# Minibinder variants against a Paracoccus Hint domain protein

The target is a Hedgehog/Intein (Hint) domain-containing protein from Paracoccus.

Target sequence: MILTEAGEMPVERLVPGTRVMTRDNGLQELRWTGSRVVDAAMLDQNPNLRPIRIAAGALGNGLPRRELIVSPQHRVLVRSRIAQKMFGAAEVLVAAKQLLQIDGIDIATDLESVEYFHFLFDRHEIVLSEGAETESLYTGPEALKAVGPAACEEIFAIFPELRDMPKDHAPQGARLLASGRQGRKLAVRHAQHQKALVQ

Starting binder sequence: GDRDRDRDRDLIDRDRLREKGYLMPRQANFYRTLLEMARKGNEAAFRYIVDHVRYAYNPRILKRLLVRLARENGLNEAADRLARQ

In silico complex, binder last:
């Protein structure tokens, strides 16, 4: 459930033009949405595509309100003193798969299939999902590859400049995007000190 | 004020994780938008405000600041609801 102008909406109901509440820029209109189904055979053949389950309250302070099922690369916002000390920034975006050391964050192995949704604004945004702060689609090379060629052409029709962007040029993120290693170190420090990921 | 916007390159200024006696401009805009959504009947937006207050570093101070923000923007019913939380 994503907070929108019309109330909370399931991600599968988000369409271009939906006005979504963002952390930084108030209500913003979605420019593009898409999804990818990963069925049981694909999950069996590609265990790294299995979703991450974030249990209710696993981020701390009762967040998320309900469990989240997200793709491994989907980033959530961490706000903490530990993040401040590690990165010089109190708020960082960390891929869910890097948080597996946190109690309540686990690989979901009980799902036969999963549909991963993506949604895109004019810029990288942070949205509210069950009260947790999570990213919109970040248009780096990995994400564009992951959505597939048809989705990429739709996105390029909206943002032609992305078609010609050099592969080593990264778009501006809404926050610092933690590397896999640093995200995992952050998770270990939070687990060791039993500090909430969202303070 | 507008001066605080110039210091808010990160949404939550990293030097201000500790308790503050005022809202930074981006925080004020975020909460004002939620309060206006709540006035229009968006109960989920109100619930997000209540949850943020409950888990704030200093819930009493944040609540007071948000009630003041609501009243300054003519959202007196929302302010009264929030004050009772």
């Amino acid at each position: 459930m994503i907070l929108t102008e019309a109330g909370e909406m399931p991600v599968e109901r988000l369409v271009p033009g939906t006005r979504v509440m963002t952390r930084d820029n108030g209500l913003q209109e979605l420019r593009w949405t898409g999804s990818r189904v990963v069925d049981a055979a694909m999950l069996d053949q590609n265990p790294n595509l299995r979703p991450i389950r974030i249990a209710a309250g696993a981020l701390g302070n009762g967040l998320p309100r309900r469990e989240l099922i997200v793709s491994p690369q989907h980033r959530v916002l961490v706000r903490s003193r530990i993040a401040q000390k590690m990165f010089g920034a109190a708020e960082v975006l960390v891929a869910a798969k890097q948080l597996l050391q946190i109690d309540g964050i686990d690989i979901a192995t009980d799902l036969e299939s999963v549909e991963y949704f993506h949604f895109l604004f004019d810029r990288h945004e942070i949205v509210l999902s069950e009260g947790a702060e999570t990213e919109s689609l970040y248009t780096g090379p990995e994400a564009l590859k992951a959505v597939g060629p048809a989705a990429c052409e739709e996105i390029f029709a909206i943002f032609p400049e992305l078609r010609d962007m050099p592969k080593d040029h990264a778009p501006q993120g809404a926050r610092l995007l933690a590397s896999g290693r640093q995200g995992r170190k952050l998770a270990v420090r939070h687990a060791q000190h039993q500090k909430a990921l969202v303070q | 004020g507008d001066r605080d916007r110039d210091r808010d390159r990160d949404l939550i200024d990293r030097d201000r994780l500790r308790e503050k006696g005022y809202l930074m401009p981006r925080q004020a805009n975020f909460y004002r938008t939620l309060l206006e959504m709540a006035r229009k009947g968006n109960e989920a937006a109100f619930r997000y405000i209540v949850d943020h207050v409950r888990y704030a570093y200093n819930p009493r101070i944040l609540k007071r600041l948000l009630v003041r923000l609501a009243r300054e923007n003519g959202l007196n019913e929302a302010a009264d609801r929030l004050a009772r939380q």

All structures and binding effects described here are computed rather than measured, so however plausible, they remain predictions.

## 1. F30Y/A44I

In the starting binder, F30 on helix 2 rests against target M21, R23 and L128, while A44 on helix 3 touches target E8. With both replaced, the design is expected to be a weaker binder. No reliable bound structure emerges. A hydroxyl may be hard to bury at position 30, or isoleucine may crowd position 44, but the effects cannot be separated. The start remains the running best.

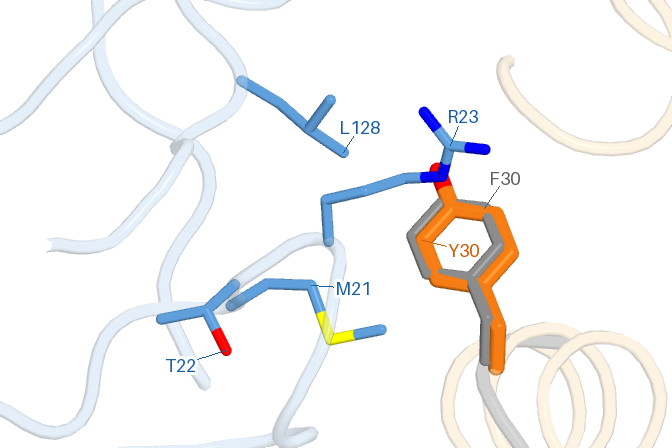
F30Y beside target M21, R23 and L128, with the old side chain in gray, the new one in orange and target residues in blue. The close-ups each come from a single predicted structure, whose polar contacts are dashed; the text counts only contacts that most of the models share.

## 2. I12V/R14V

Both replacements fall on binder helix 1, where I12 grazes target R79 and R14 has no lasting partner. Predicted binding is about the same. Neither valine keeps a contact, the binder shifts on the target, and its Y55 loses touch with target G62. The two original side chains appear to contribute little in this setting. The running best is unchanged.

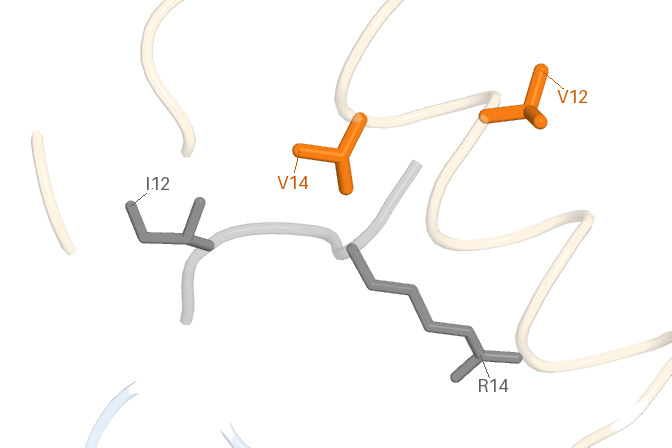
I12V/R14V, with the old binder laid onto the new pose and no target residue near enough to draw.

## 3. R14H/D51P

Binder R14 has no persistent contact, whereas D51 on helix 3 forms a salt bridge with target R65. A weaker binder is expected from this pair, and it is dropped. Its placement on the target is uncertain. Proline is the likelier cause, since it removes the charge and tends to break helices, and position 14 tolerates valine in design 2.

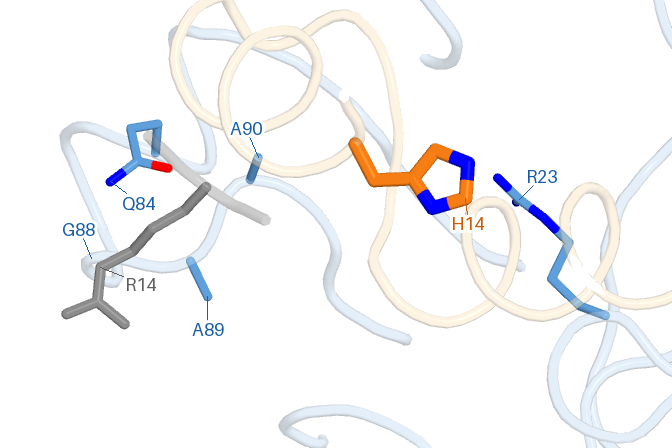
R14H laid onto the earlier pose, with target R23, Q84, G88, A89 and A90.

## 4. F30I/Y55V

Two aromatic binder residues become branched aliphatic ones: F30, which lies on target M21, R23 and L128, and Y55 on helix 3, which covers the target loop at N61 and G62. The design is expected to be a weaker binder and is not kept. It has no well-defined binding mode. The smaller side chains may fail to cover the surfaces under the rings, though either replacement could be responsible.

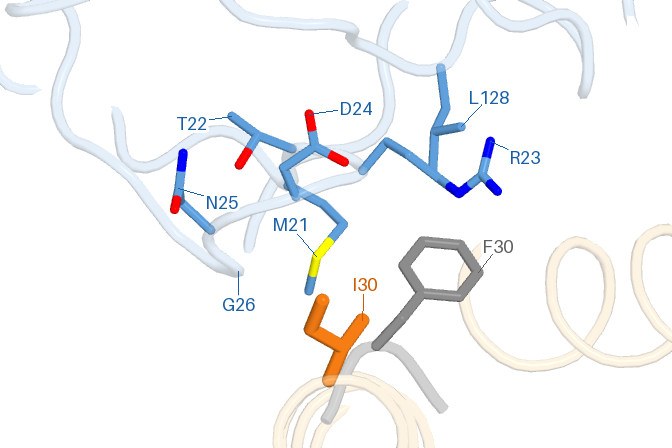
F30I with target residues M21 through G26 and L128.

## 5. R47G/H52Q

On binder helix 3, R47 makes a salt bridge with target E8 but also presses against the positively charged target R65. Binder H52 has no regular partner. This design is expected to be a stronger binder and becomes the running best.

The binder settles into a shifted position, with G47 free of steady contacts and Q52 brushing target L63. Relief of the repulsion between the arginines may outweigh the lost salt bridge, although H52Q could also contribute.

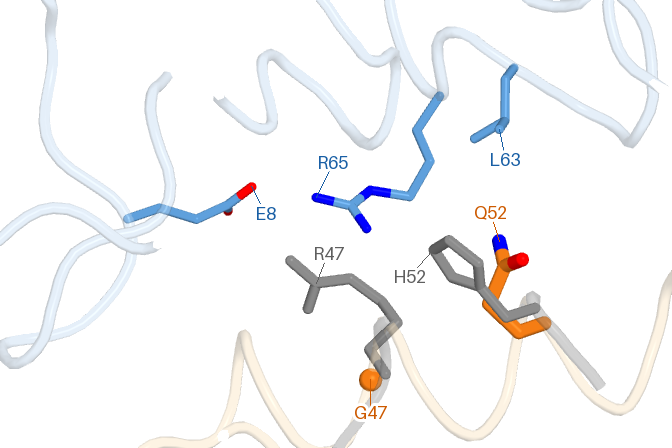
R47G/H52Q near target E8, L63 and R65.

## 6. L11R/F30E

In the new running best, L11 on helix 1 leans on target R81, and F30 still sits against target M21, R23 and L128. Charging both positions is expected to give a much weaker binder, so neither replacement is retained. The complex cannot be modelled with confidence. Glutamate probably pays heavily for shedding water beside methionine and leucine, and the new arginine may be repelled by target R81.

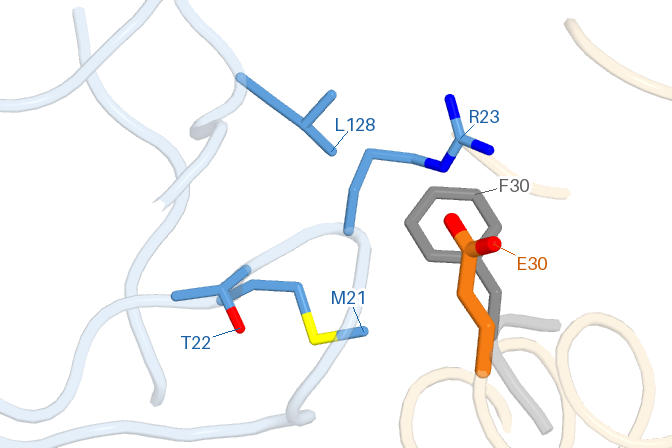
F30E with target M21, T22, R23 and L128.

## 7. L11R/Y55K

Binder L11, which contacts target R81, again becomes arginine, while lysine replaces the Y55 ring over target N61 and G62. The expected result is a weaker binder, and the running best stands.

R11 only skims target Q84. K55 lies along target N61 and hydrogen bonds to its backbone but does not cover G62, and binder Y48 loses its contact with target G131. The new hydrogen bond apparently fails to repay the packing lost across these sites.

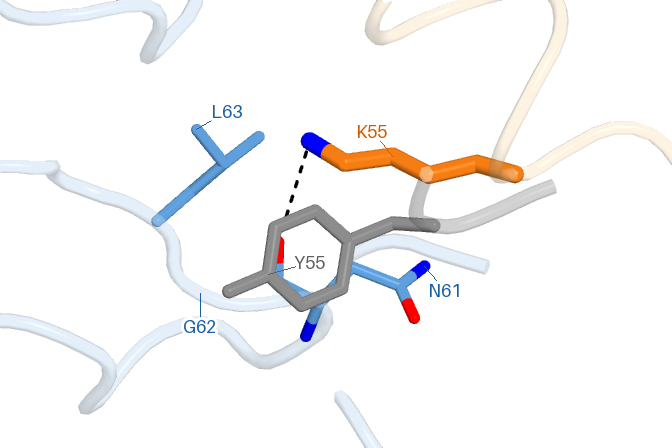
Y55K at the target loop of N61, G62 and L63.

## 8. N42M/Y55F

N42, in the loop between binder helices 2 and 3, hydrogen bonds to the backbone of target T4 and E5. Binder Y55 rests on target N61 and G62. This design is expected to be a much weaker binder and is set aside. No dependable pose is found. Methionine cannot reproduce the amide's hydrogen bonds, which makes N42M the more natural suspect, but loss of the tyrosine hydroxyl is not tested separately.

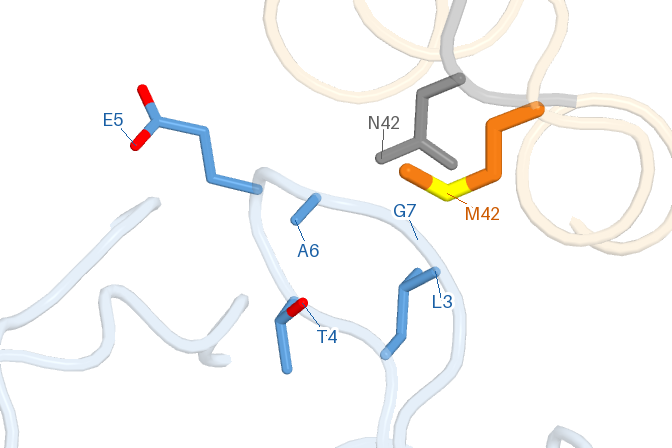
N42M alongside target residues L3 through G7.

## 9. D8Y/Y55Q

D8 on binder helix 1 makes no sustained contact, and Y55 spans target N61 and G62. Replacing them is expected to make a weaker binder, leaving the running best in place. Y8 finds no partner either. Q55 behaves like the lysine of design 7, touching target N61 and bonding to its backbone while leaving G62 uncovered. Together, the two designs suggest that this loop suits a flat ring better than a flexible polar chain.

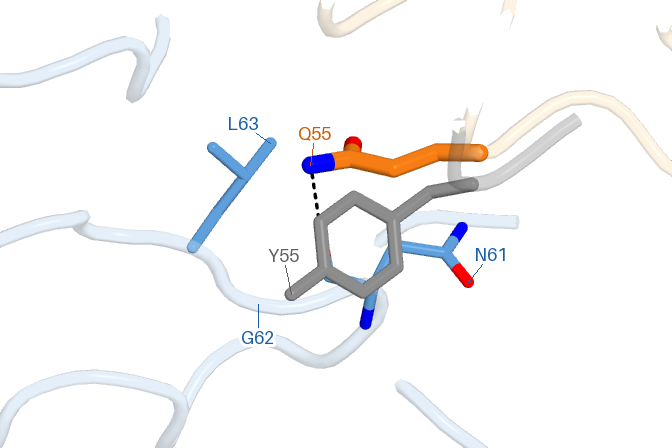
Y55Q next to target N61, G62 and L63.

## 10. L11E/M37V

Binder L11 contacts target R81, and M37 on helix 2 reaches into a hydrophobic patch formed by target L3, M21 and L27. A much weaker binder is expected, and the pair is discarded. The bound arrangement is too uncertain to assign contacts. Valine may be too short to fill the patch and is less suited to a helix than methionine. Losing the leucine may add to the cost.

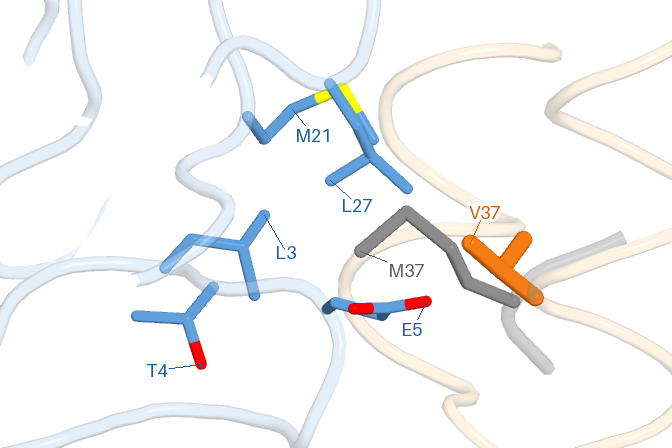
M37V with target L3, T4, E5, M21 and L27.

## 11. A45M/D51N

These helix 3 residues make only glancing contacts in the running best, A45 with target L3 and D51 with target R65. The design is expected to be a much weaker binder and is not carried forward. It yields no trustworthy pose, and such light contacts do not explain so large a drop. Methionine may not fit where alanine does, or the aspartate's charge may matter even at a distance.

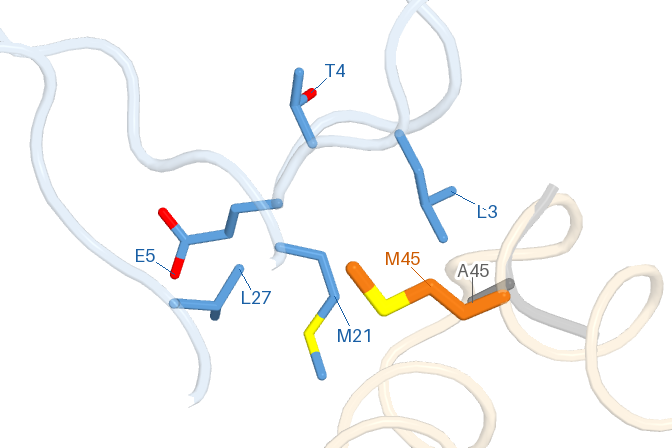
A45M near target L3, T4, E5, M21 and L27.

## 12. R26L/Q27D

Early in binder helix 2, R26 sits near target R175, which carries the same charge, and Q27 has no stable contact. The pair is expected to produce a stronger binder, which takes over as the running best.

L26 makes no lasting contact, and D27 lightly touches target R23. With so little new packing, the gain may be electrostatic: both replacements make the binder less positive near target arginines. Neither can be credited alone.

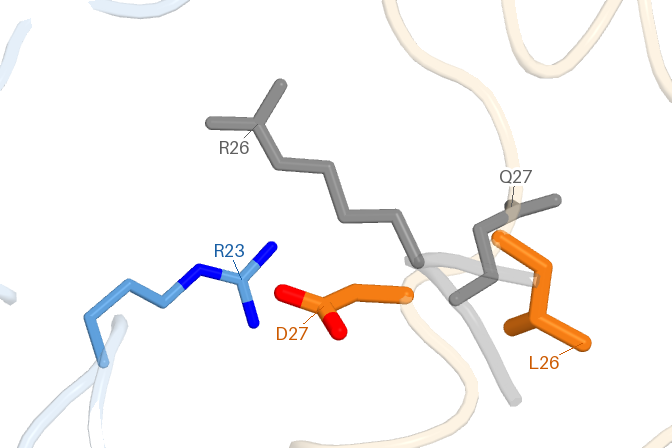
R26L/Q27D with target R23, the old binder laid onto the new pose.

## 13. D27A/F30M

This design replaces binder D27, at the edge of target R23, and F30, which meets target M21, R23 and L128. It is expected to be a much weaker binder, so both residues stay as they are. The prediction settles on no clear complex. Methionine is hydrophobic but lacks the ring's rigid, flat shape, and alanine removes a potentially helpful charge, so both losses may count.

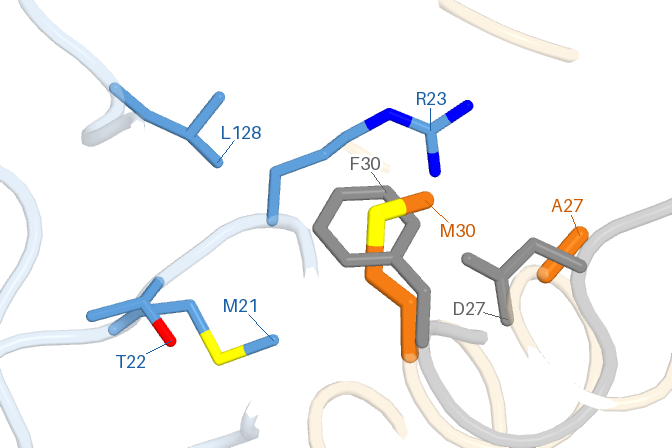
D27A/F30M beside target M21, T22, R23 and L128.

## 14. L26R/Y48F

Binder L26, which has no steady partner, returns to arginine. Y48 on helix 3, lying against target L128 and G131, loses its hydroxyl. A stronger binder is expected, and both replacements enter the running best.

F48 keeps the same partners, which may suit a less polar ring. R26 now forms a salt bridge with target E91, though it is again near target R175. Elsewhere, binder R7 gains a backbone hydrogen bond to target Q84. Any of these could contribute, and the result cautions against attributing the gain in design 12 simply to removal of R26.

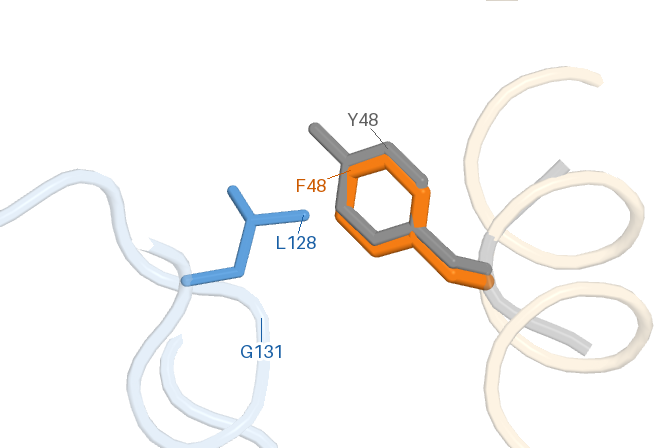
Y48F against target L128 and G131.

## 15. R14Y/F48Y

Binder R14 now hydrogen bonds to the backbone of target Q199 and lies near the like-charged target R79. F48 rests on target L128 and G131. With tyrosine at both positions, the design is expected to be a weaker binder and is dropped.

Y48 keeps the ring's contacts, but Y14 has no steady ones. Binder R7 also loses its bond to target Q84, and binder L11 comes away from target R79 and S80. The result fits a preference for phenylalanine at 48, although the loosening of helix 1 could equally explain it.

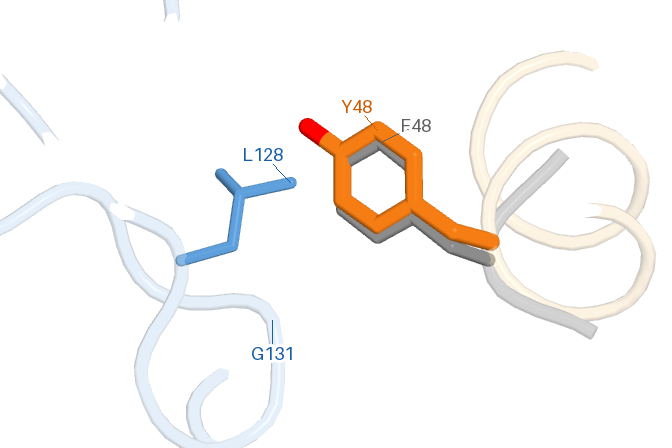
F48Y against target L128 and G131.

## 16. D27E/T33L

On helix 2 of the running best, D27 forms a salt bridge with target R23, and T33 touches target M21. Enlarging both is expected to give a weaker binder, and neither replacement is kept. L33 still meets target M21, but E27 loses the salt bridge despite carrying the same charge. Side-chain length therefore seems to matter at 27, though a cost from leucine cannot be excluded.

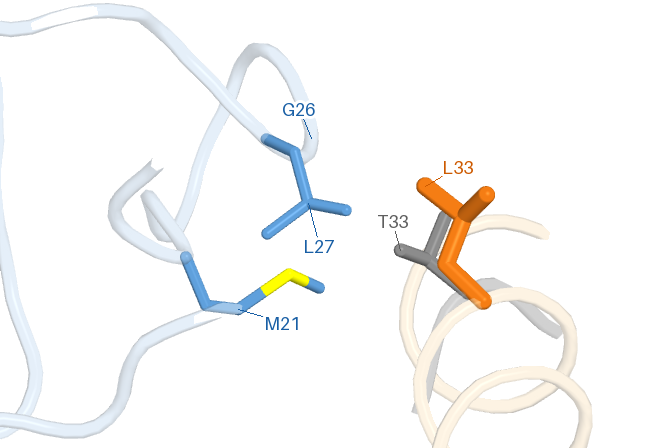
T33L with target M21, G26 and L27.

## 17. F30W/A45W

Tryptophan replaces both binder F30, seated on target M21, R23 and L128, and binder A45, which just reaches target L3. The expectation is a much weaker binder, so the running best holds. No convincing bound structure is obtained. Crowding at either site is plausible, and design 11 also fares badly with a larger residue at 45.

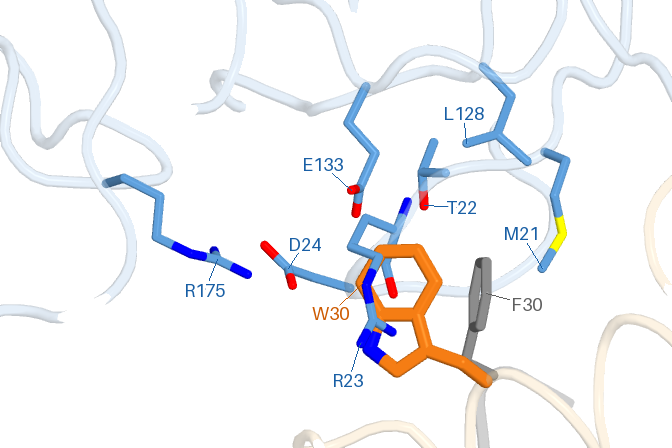
F30W laid onto the earlier pose, with target residues including M21, R23, L128, E133 and R175.

## 18. R7L/Y55W

R7 on binder helix 1 lies against target Q84 and G88 and makes a backbone hydrogen bond to Q84. Binder Y55 covers target N61 and G62. This design is expected to be about as strong a binder as the running best, which it does not displace.

L7 has no consistent contact, while W55 covers both loop residues and adds a hydrogen bond to the backbone of target N61. A gain at 55 may offset a loss at 7, or both replacements may be nearly neutral.

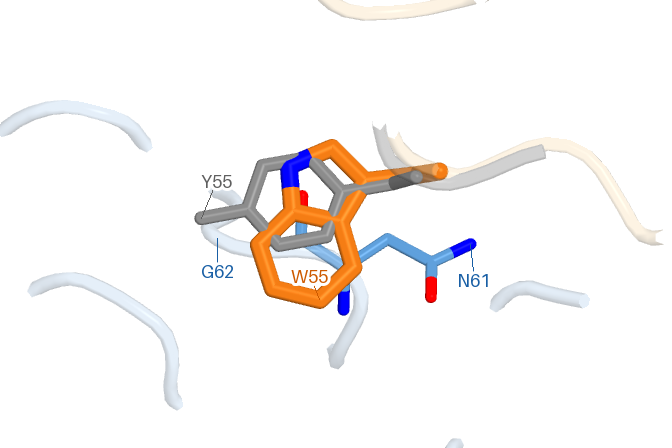
Y55W over target N61 and G62.

## The best design

Design 14 is the best overall and is expected to be a much stronger binder than the start. It carries Q27D/R47G/Y48F/H52Q, with position 26 back at its original arginine, and its interface is predicted with confidence.

Final binder sequence: GDRDRDRDRDLIDRDRLREKGYLMPRDANFYRTLLEMARKGNEAAFGFIVDQVRYAYNPRILKRLLVRLARENGLNEAADRLARQ

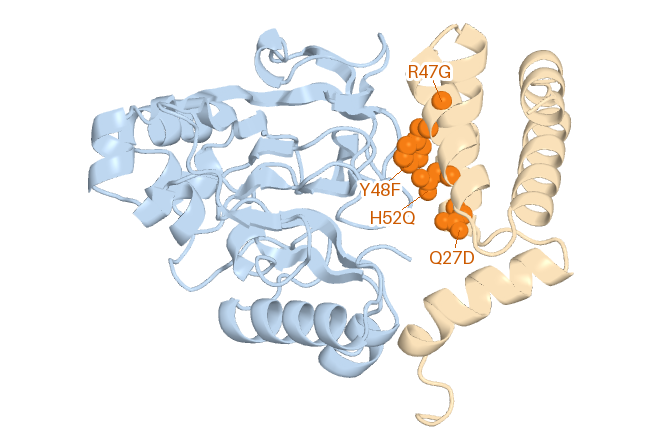
The whole final complex, with the target in pale blue, the binder in pale orange and side chains that differ from the start as orange spheres.

## What this target wants from a binder

The predictions favor hydrophobic cover for the target's strand residues L3, M21, L27 and L128. Binder F30 and M37 supply much of it, supported by T33 and L34, while F48 extends it to target G131. Phenylalanine appears preferred at 30 and perhaps at 48, and a long nonpolar chain at 37. At binder position 55, tyrosine or tryptophan covers the target's N61 and G62.

Around this core, the favored design uses the amide of N42 to bond to the backbone of target T4 and E5, a short acid at 27 to pair with target R23, and R26 to pair with target E91. On binder helix 1, nonpolar L11 and I12 meet target R81, R7 meets target Q84 and G88, and R14 reaches target Q199, though the evidence that each is needed is mixed.

The predictions argue against a positive charge at binder position 47 beside target R65, bulky residues at 44 or 45, charged residues at 11, and small or flexible ones at 55. Every design that replaces F30, M37, N42 or D51 is also expected to be a weaker binder. Because all replacements come in pairs, these preferences are inferences, best supported where several designs agree, as at positions 30 and 55.